A glutamate lying between two histidines, in the HExxH motif typical of metallopeptidases, was the most distinctive residue of this largely acidic site. The target was the ImmA/IrrE family metallo-endopeptidase of Levilactobacillus brevis, and the binder was an antibody Fv.

Target sequence: MNRLPNRIRVNGIEYKVKVVKRLEDNDNSLWGISLYKKNTIKIRKGLTNQKQQQTLMHELTHVMFHEMGLDEQADDEKLVNQLGNAFYQLLADNPNLIKMGGINESND

Starting Fv: VH: QVQLQESGPELVKPGASVKISCKASGYNTSYIRFSWVKQSNGKSLEWIGIISLESGKTNYNQKFKGKATLTVDQASSTAYMQLNSLTSEDSAVYYCVRHGRNGYGNTYWGQGTTLTVSS VL: DIVLTQSPSSIYASLGERVTLTCKASQDDDIILNWFQQKPGKSPKTLIYRDIVLKDGVPSRFSGGGSGQDYSLTISSLEFEDIGIYYCLQLLFYPRTFGGGTRLEIK

The predicted pose of the binder on its target:
Amino acid sequence: MNRLPNRIRVNGIEYKVKVVKRLEDNDNSLWGISLYKKNTIKIRKGLTNQKQQQTLMHELTHVMFHEMGLDEQADDEKLVNQLGNAFYQLLADNPNLIKMGGINESND
Amino acid sequence: QVQLQESGPELVKPGASVKISCKASGYNTSYIRFSWVKQSNGKSLEWIGIISLESGKTNYNQKFKGKATLTVDQASSTAYMQLNSLTSEDSAVYYCVRHGRNGYGNTYWGQGTTLTVSS
Amino acid sequence: DIVLTQSPSSIYASLGERVTLTCKASQDDDIILNWFQQKPGKSPKTLIYRDIVLKDGVPSRFSGGGSGQDYSLTISSLEFEDIGIYYCLQLLFYPRTFGGGTRLEIK
């Protein structure tokens, strides 16, 4: 089963990824949140694996823009949603792209 | 350009109802949320509730349940707040606040609607 | 409810001085905090969102910070236009709540 990573490094900054039982909002659209001050991403428990992964890519897109100093883009929910979905689909359609991570370790 | 335009000032009698509107315009209006804020005596701020333009789902401060009713019109990107059974304690400035889809990013404040409840 | 306690209630400071406003949350949970300014007779203006993010168009002398339950707004060099009342707002837990405000005046 595909499990979410519990830590992701973005632009040199390490973020914790927590799967949480409750994410406090009565609107059913709240599946994830990025906490920039605390370097934490929370993803709601009880979603399908695919939805959790898609939500993680969405939150990572927020984080990437923020850590690049592009906060206007980070706050643009339409841009982040579309780009996050594109990243998710790119990785899902190209499993060999994920294997490129081992190439980076060979530089050590 | 992001704008919020509230309806104009209201002078109403005790026991009446009023409906205040807030129209959003500019970038990304499809997936916004509106919250409403009461400011009494030019200082005291209270959150009334929030409504999602996309879904119409609400969350109310318990203090304002039964007093306030929030609705939206998706087609016009307009939020409404109806205040019922008005008393002098309801006299205040009411702000609408625009949020993005997730409800806790950047915010934009309306110009405020002054409500005066007077016999 | 999350109680936000702002201190001090008033600050009197000189032009060019570094000023720090505090907002303390009643719980040690992760919250999201906005800072906004309100000038007399005007609607509020958001300065900082998501604890630390400077809203576009807000001068770079403003910054957000803090640790634990303590959140801060810092003005690195006070200018005359910075006179007003500063509020914090928490946005993650319902009901959403405001601090009582800090009034900033020039000596």

All structures were predicted, and each effect came from comparing modelled interfaces, so nothing was measured. Binder residues are marked VH or VL and numbered sequentially along each chain; unmarked residues are the target's. Each mutant was built on the best design so far, called the template.

The first mutant was VH Arg33→Val + VL Tyr94→Leu. The arginine had formed salt bridges with Asp25 and Asp27, and the tyrosine had rested against Asp25. The mutant's predicted affinity stayed about level with the starting design, which remained the template. The valine found no lasting partner, the leucine only grazed Glu24 and Asp25, and VH Ser52 and VH Asn59 lost their contacts. A new hydrogen bond from VL Tyr49 to Asp75 may have compensated, or the salt bridges may have been worth little.

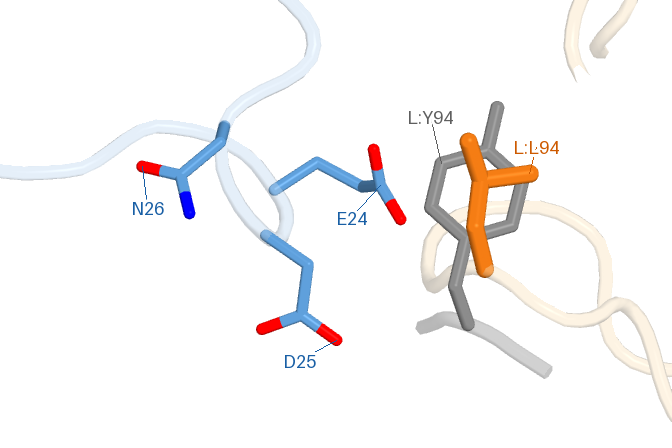
VL Tyr94→Leu beside Glu24, Asp25 and Asn26, with the old side chain gray, the new one orange and target residues blue. In every panel, a dashed line is a polar contact in that particular model; the text goes by what most predictions agree on, which may be fewer bonds.

VH Arg101→Ser changed a CDR-H3 residue that had leaned on Glu77. Bearing this swap, the binder was predicted to bind more strongly, and it became the template. The serine hardly reached Glu77, so its contacts did not explain the gain. Removing a long side chain may have let the loop settle more comfortably.

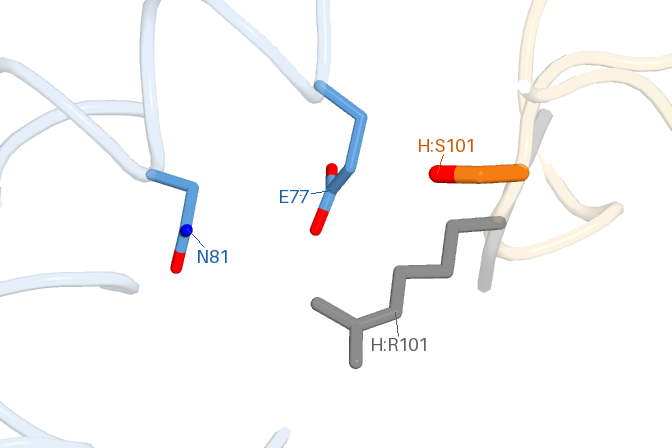
VH Arg101→Ser with the target's Glu77 and Asn81.

In VL Asp51→Asn + VL Phe93→Tyr, the old residues had lain against Lys37 and Glu24, respectively. Compared with the template, the pair produced far looser predicted binding and was dropped. The Fv could no longer be placed reliably on the target. Losing a negative charge beside Lys37 or adding a hydroxyl near Glu24 could have been responsible.

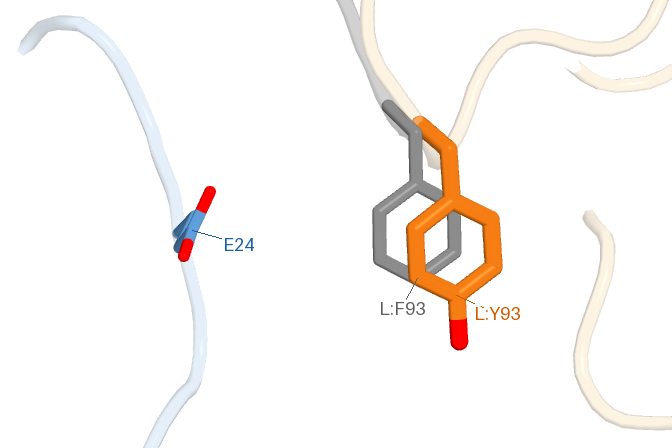
VL Phe93→Tyr with the target's Glu24.

VH Asn102→Arg + VH Tyr104→Phe replaced an asparagine hydrogen-bonded to Glu77 and a tyrosine packed against Leu30 and Ile33. Predicted affinity rose, and this mutant became the template. The arginine formed salt bridges with Glu77 and the motif glutamate, Glu59, and hydrogen-bonded to His62 and the Gly32 backbone. The phenylalanine kept the hydrophobic contacts, while VL Tyr94 left Asp25. A long cation reaching between acids seemed the likelier source of the gain, although this pair could not separate the swaps.

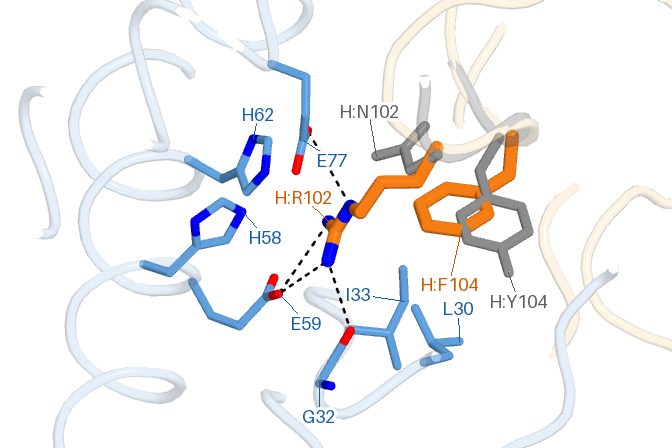
VH Asn102→Arg + VH Tyr104→Phe among Leu30, Gly32, Ile33, His58, Glu59, His62 and Glu77.

Next came VH Ser101→Tyr + VL Asp30→Ser. The serine by now touched Asp75 and hydrogen-bonded to Glu77, while the aspartate lay against Leu35 and formed salt bridges with Lys38 and Lys42. With these swaps, the binder was expected to bind less strongly, and neither was kept. The tyrosine reached Ile33, Glu59, His62 and Asp75, but the new VL serine only brushed its neighbours. The lost salt bridges may have outweighed the added contacts, or the ring may have crowded CDR-H3.

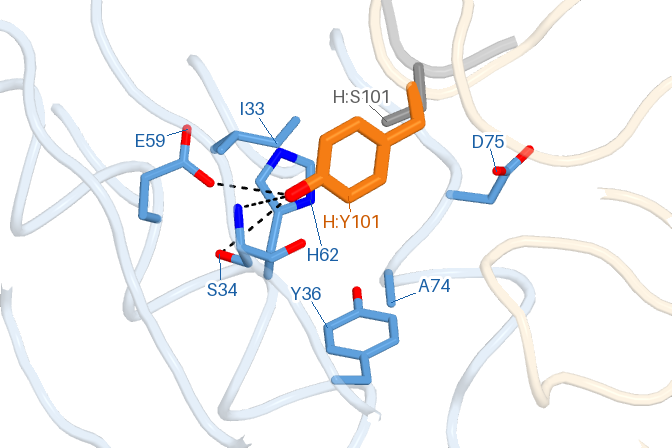
VH Ser101→Tyr with target residues including Ile33, Glu59, His62 and Asp75.

VH Arg33→Lys + VH Gly105→Thr altered an arginine that no longer had a steady partner and a glycine that skimmed Asp75. Against the template, the pair gave looser modelled binding and was set aside. The lysine bridged to Asp25 and Asp27 and hydrogen-bonded to Asn26, and the threonine pressed on Asp75. However, VH Asn106 lost its backbone hydrogen bond to Asp75, and VL Phe93 left Glu24. A branched residue in place of glycine may have distorted the loop.

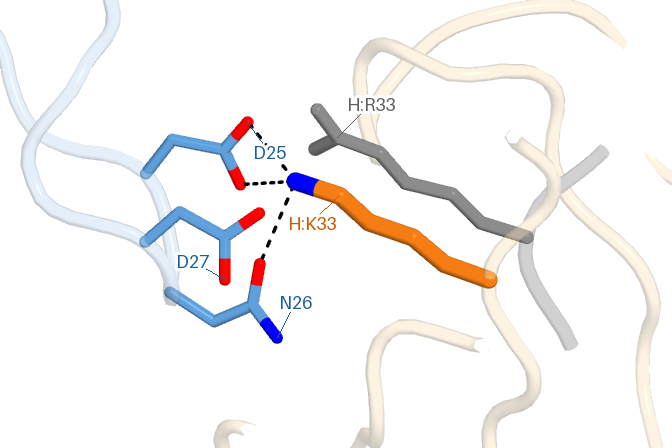
VH Arg33→Lys beside Asp25, Asn26 and Asp27.

In VL Tyr94→His + VL Arg96→Leu, the tyrosine had only grazed Glu24 and Asn26, and the arginine had held no stable contact. Computed affinity rose above the template's, and both swaps were carried forward. The histidine settled against Asn26, while the leucine stayed off the target. A better fit of the smaller ring or an indirect effect on CDR-L3 shape was plausible.

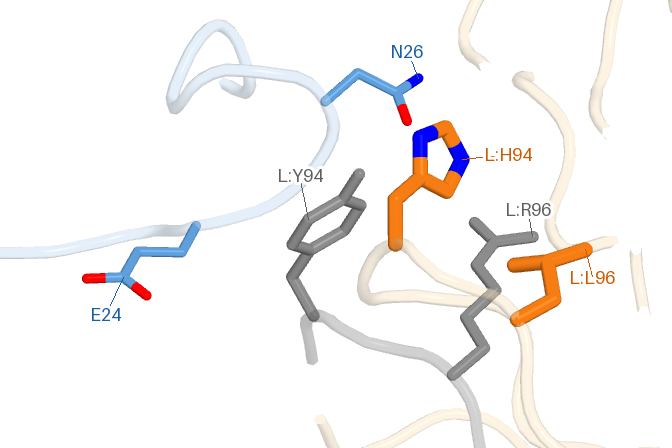
VL Tyr94→His + VL Arg96→Leu with Glu24 and Asn26.

VH Asn59→Ser + VL Asp56→Ser replaced an asparagine with no regular partner and an aspartate close to the like charge of Glu72. Carrying both, the binder was predicted to bind about as strongly as before, so the template stood. VL Ser56 hydrogen-bonded to Glu72, and VH Ser59 remained unengaged. The apparent repulsion had perhaps cost little, as is common where water screens charges.

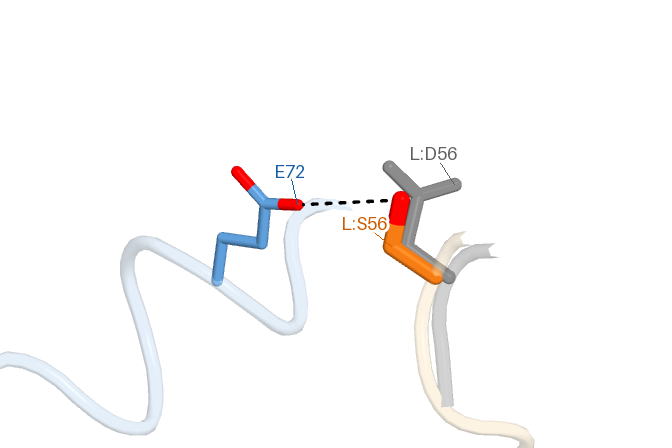
VL Asp56→Ser beside the target's Glu72.

VH Tyr31→Asp removed a CDR-H1 ring that had lain across Glu77 and Lys78. Compared with the template, it produced roughly equivalent predicted binding and was not adopted. The aspartate still touched Glu77, and VH Lys57 gained a hydrogen bond to Asn28. Packing on Lys78 therefore seemed either minor or easily offset.

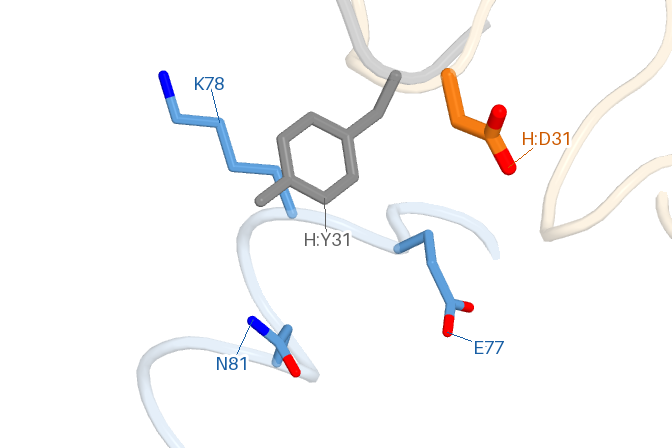
VH Tyr31→Asp near Glu77, Lys78 and Asn81.

VH Tyr31→Ser + VL Phe93→Tyr changed the same tyrosine along with the phenylalanine resting on Glu24. Predicted affinity sank below the template's, and the pair was discarded. The serine made no lasting contact, the new tyrosine scarcely met Glu24, and VH Ser101 lost its hold on Asp75 and Glu77. Since the VH ring had seemed dispensable, suspicion fell on VL Phe93→Tyr, now present in two losing mutants, though never tested alone.

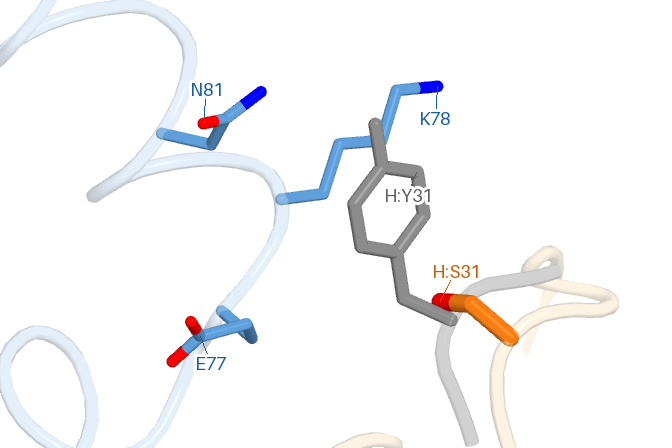
VH Tyr31→Ser near Glu77, Lys78 and Asn81.

VH Ser101→Arg restored the original residue where serine had hydrogen-bonded to Glu77 and, backbone to backbone, to Asp75. With this swap, the binder was expected to bind less strongly, so serine stayed. The arginine merely leaned on Glu77, and VH Tyr31 came away from Glu77 and Lys78. Close approach of the loop appeared to matter more here than a complementary charge.

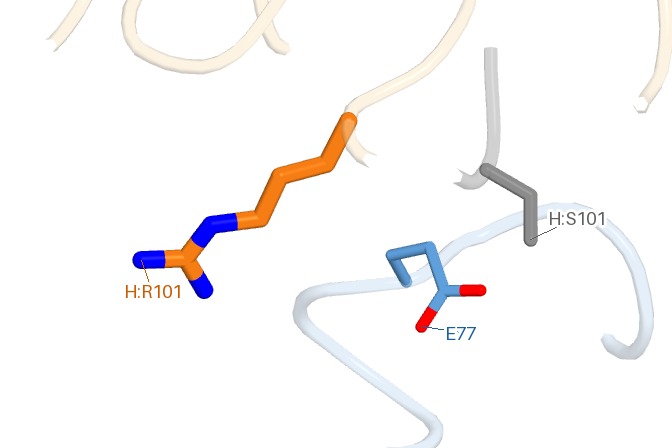
VH Ser101→Arg beside Glu77, with the old binder laid onto the new pose.

VH Tyr31→Asp + VH Arg102→Asn exchanged the ring on Glu77 and Lys78 and the arginine that engaged Gly32, Glu59, His62 and Glu77. Relative to the template, the pair gave looser computed binding and was rejected. The aspartate had no steady partner, the asparagine hydrogen-bonded only to Glu77, and VH Ser101 lost its contacts, although VH Lys57 gained a salt bridge to Asp27. Because VH Tyr31→Asp alone had been neutral, losing the arginine was the likelier cause.

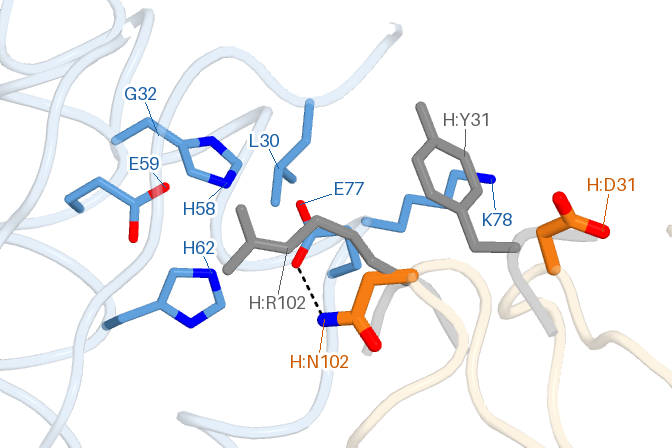
VH Tyr31→Asp + VH Arg102→Asn with target residues including Gly32, Glu59, His62, Glu77 and Lys78.

VH Arg102→Asn was then made alone, at the same position facing Glu59, His62 and Glu77. This mutant's predicted affinity fell below that of the template, which was retained. The asparagine only rested against Glu77, and new contacts from VH Lys57 to Asp27 and VL Ile32 to Leu35 did not make up the difference. This isolated the arginine's value, which probably lay in its combination of reach and charge.

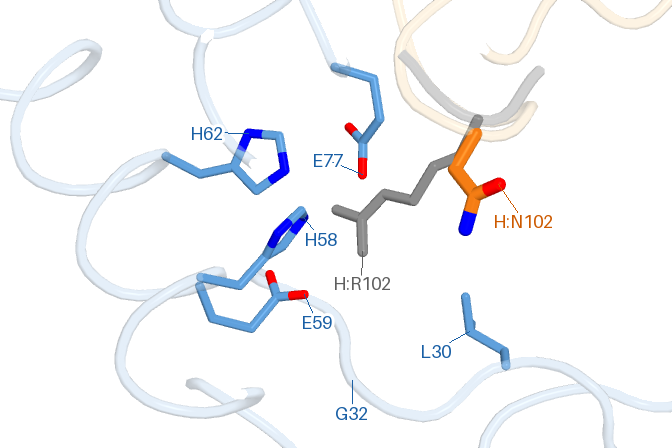
VH Arg102→Asn among Leu30, Gly32, His58, Glu59, His62 and Glu77.

In VL Arg50→Val + VL Leu92→Tyr, the arginine had hydrogen-bonded to the Ser34 backbone and lain against Tyr36, while the leucine had touched Asp25 and Ile33. Bearing both swaps, the binder was predicted to bind far less strongly, and they were dropped. No trustworthy arrangement of the complex emerged. Valine could not supply the arginine's hydrogen bond, and tyrosine may have been too large beside Ile33, but the cause remained unresolved.

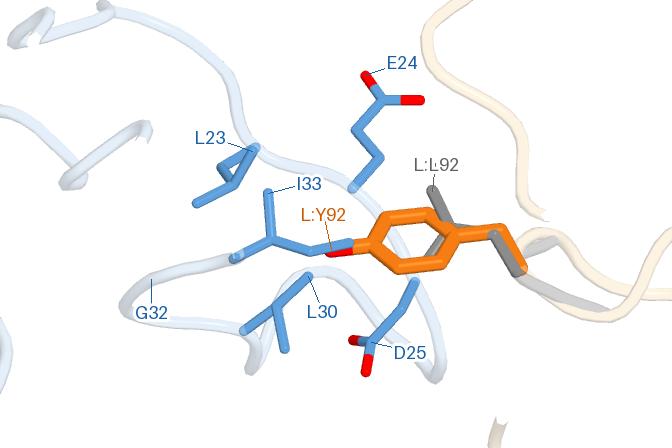
VL Leu92→Tyr near Glu24, Asp25, Leu30 and Ile33, with the mutant laid onto the earlier design's pose.

VL Asp29→Tyr + VL His94→Arg replaced an aspartate without a stable contact and the histidine on Asn26. Compared with the template, the pair produced about equivalent modelled binding and was not taken up. The tyrosine found no partner, and the arginine simply took over the contact with Asn26. Its charge probably added little because it formed no salt bridge.

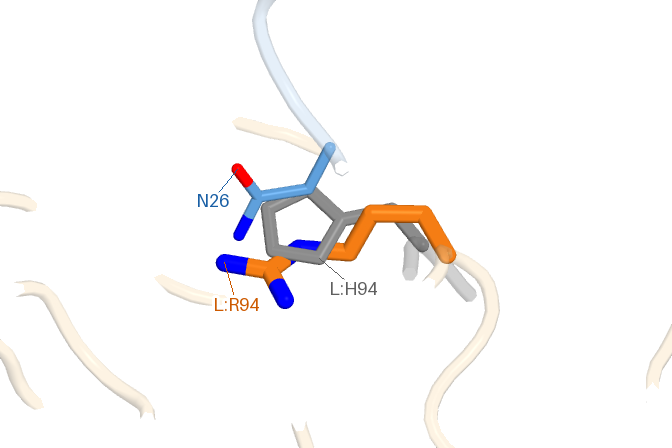
VL His94→Arg beside the target's Asn26.

The best design overall carried VH Arg101→Ser + VH Asn102→Arg + VH Tyr104→Phe + VL Tyr94→His + VL Arg96→Leu. It was predicted to bind far better than the starting Fv, with a confidently modelled interface.

Final Fv: VH: QVQLQESGPELVKPGASVKISCKASGYNTSYIRFSWVKQSNGKSLEWIGIISLESGKTNYNQKFKGKATLTVDQASSTAYMQLNSLTSEDSAVYYCVRHGSRGFGNTYWGQGTTLTVSS VL: DIVLTQSPSSIYASLGERVTLTCKASQDDDIILNWFQQKPGKSPKTLIYRDIVLKDGVPSRFSGGGSGQDYSLTISSLEFEDIGIYYCLQLLFHPLTFGGGTRLEIK

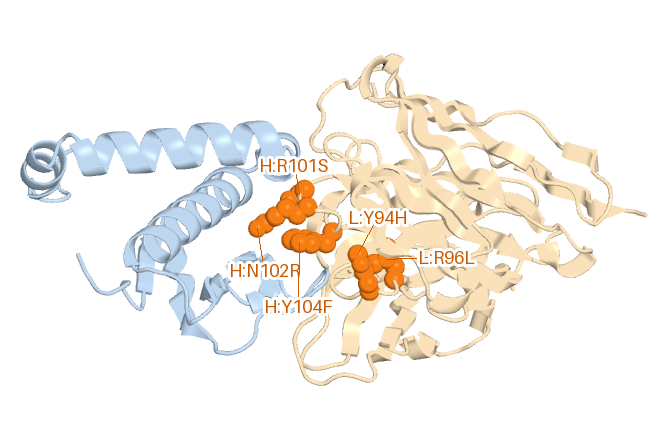
The final complex, with the target pale blue, the binder pale orange and side chains that differ from the start as orange spheres.

The predictions most clearly favored a small residue beside a long cation in CDR-H3: VH Ser101 close against Asp75 and Glu77, and VH Arg102 reaching Glu59, His62 and Glu77. Single swaps supported both. The favored designs also kept an aromatic ring at VH 104 on Leu30 and Ile33, glycine at VH 105, and the backbone hydrogen bond from VH Asn106 to Asp75.

On the less certain evidence of paired swaps, the predictions favored acids at VL 30 and VL 51 facing Lys37, Lys38 and Lys42, VL Arg50 on Ser34 and Tyr36, VL Leu92 on Ile33, VL Phe93 on Glu24, and VL His94 together with VL Leu96. VH 31, VL 56 and VL 94 each tolerated some change. The things to avoid were bulk at VH 101, a short neutral residue at VH 102, and trading the central contacts for salt bridges to Asp25 and Asp27, which brought no evident predicted benefit.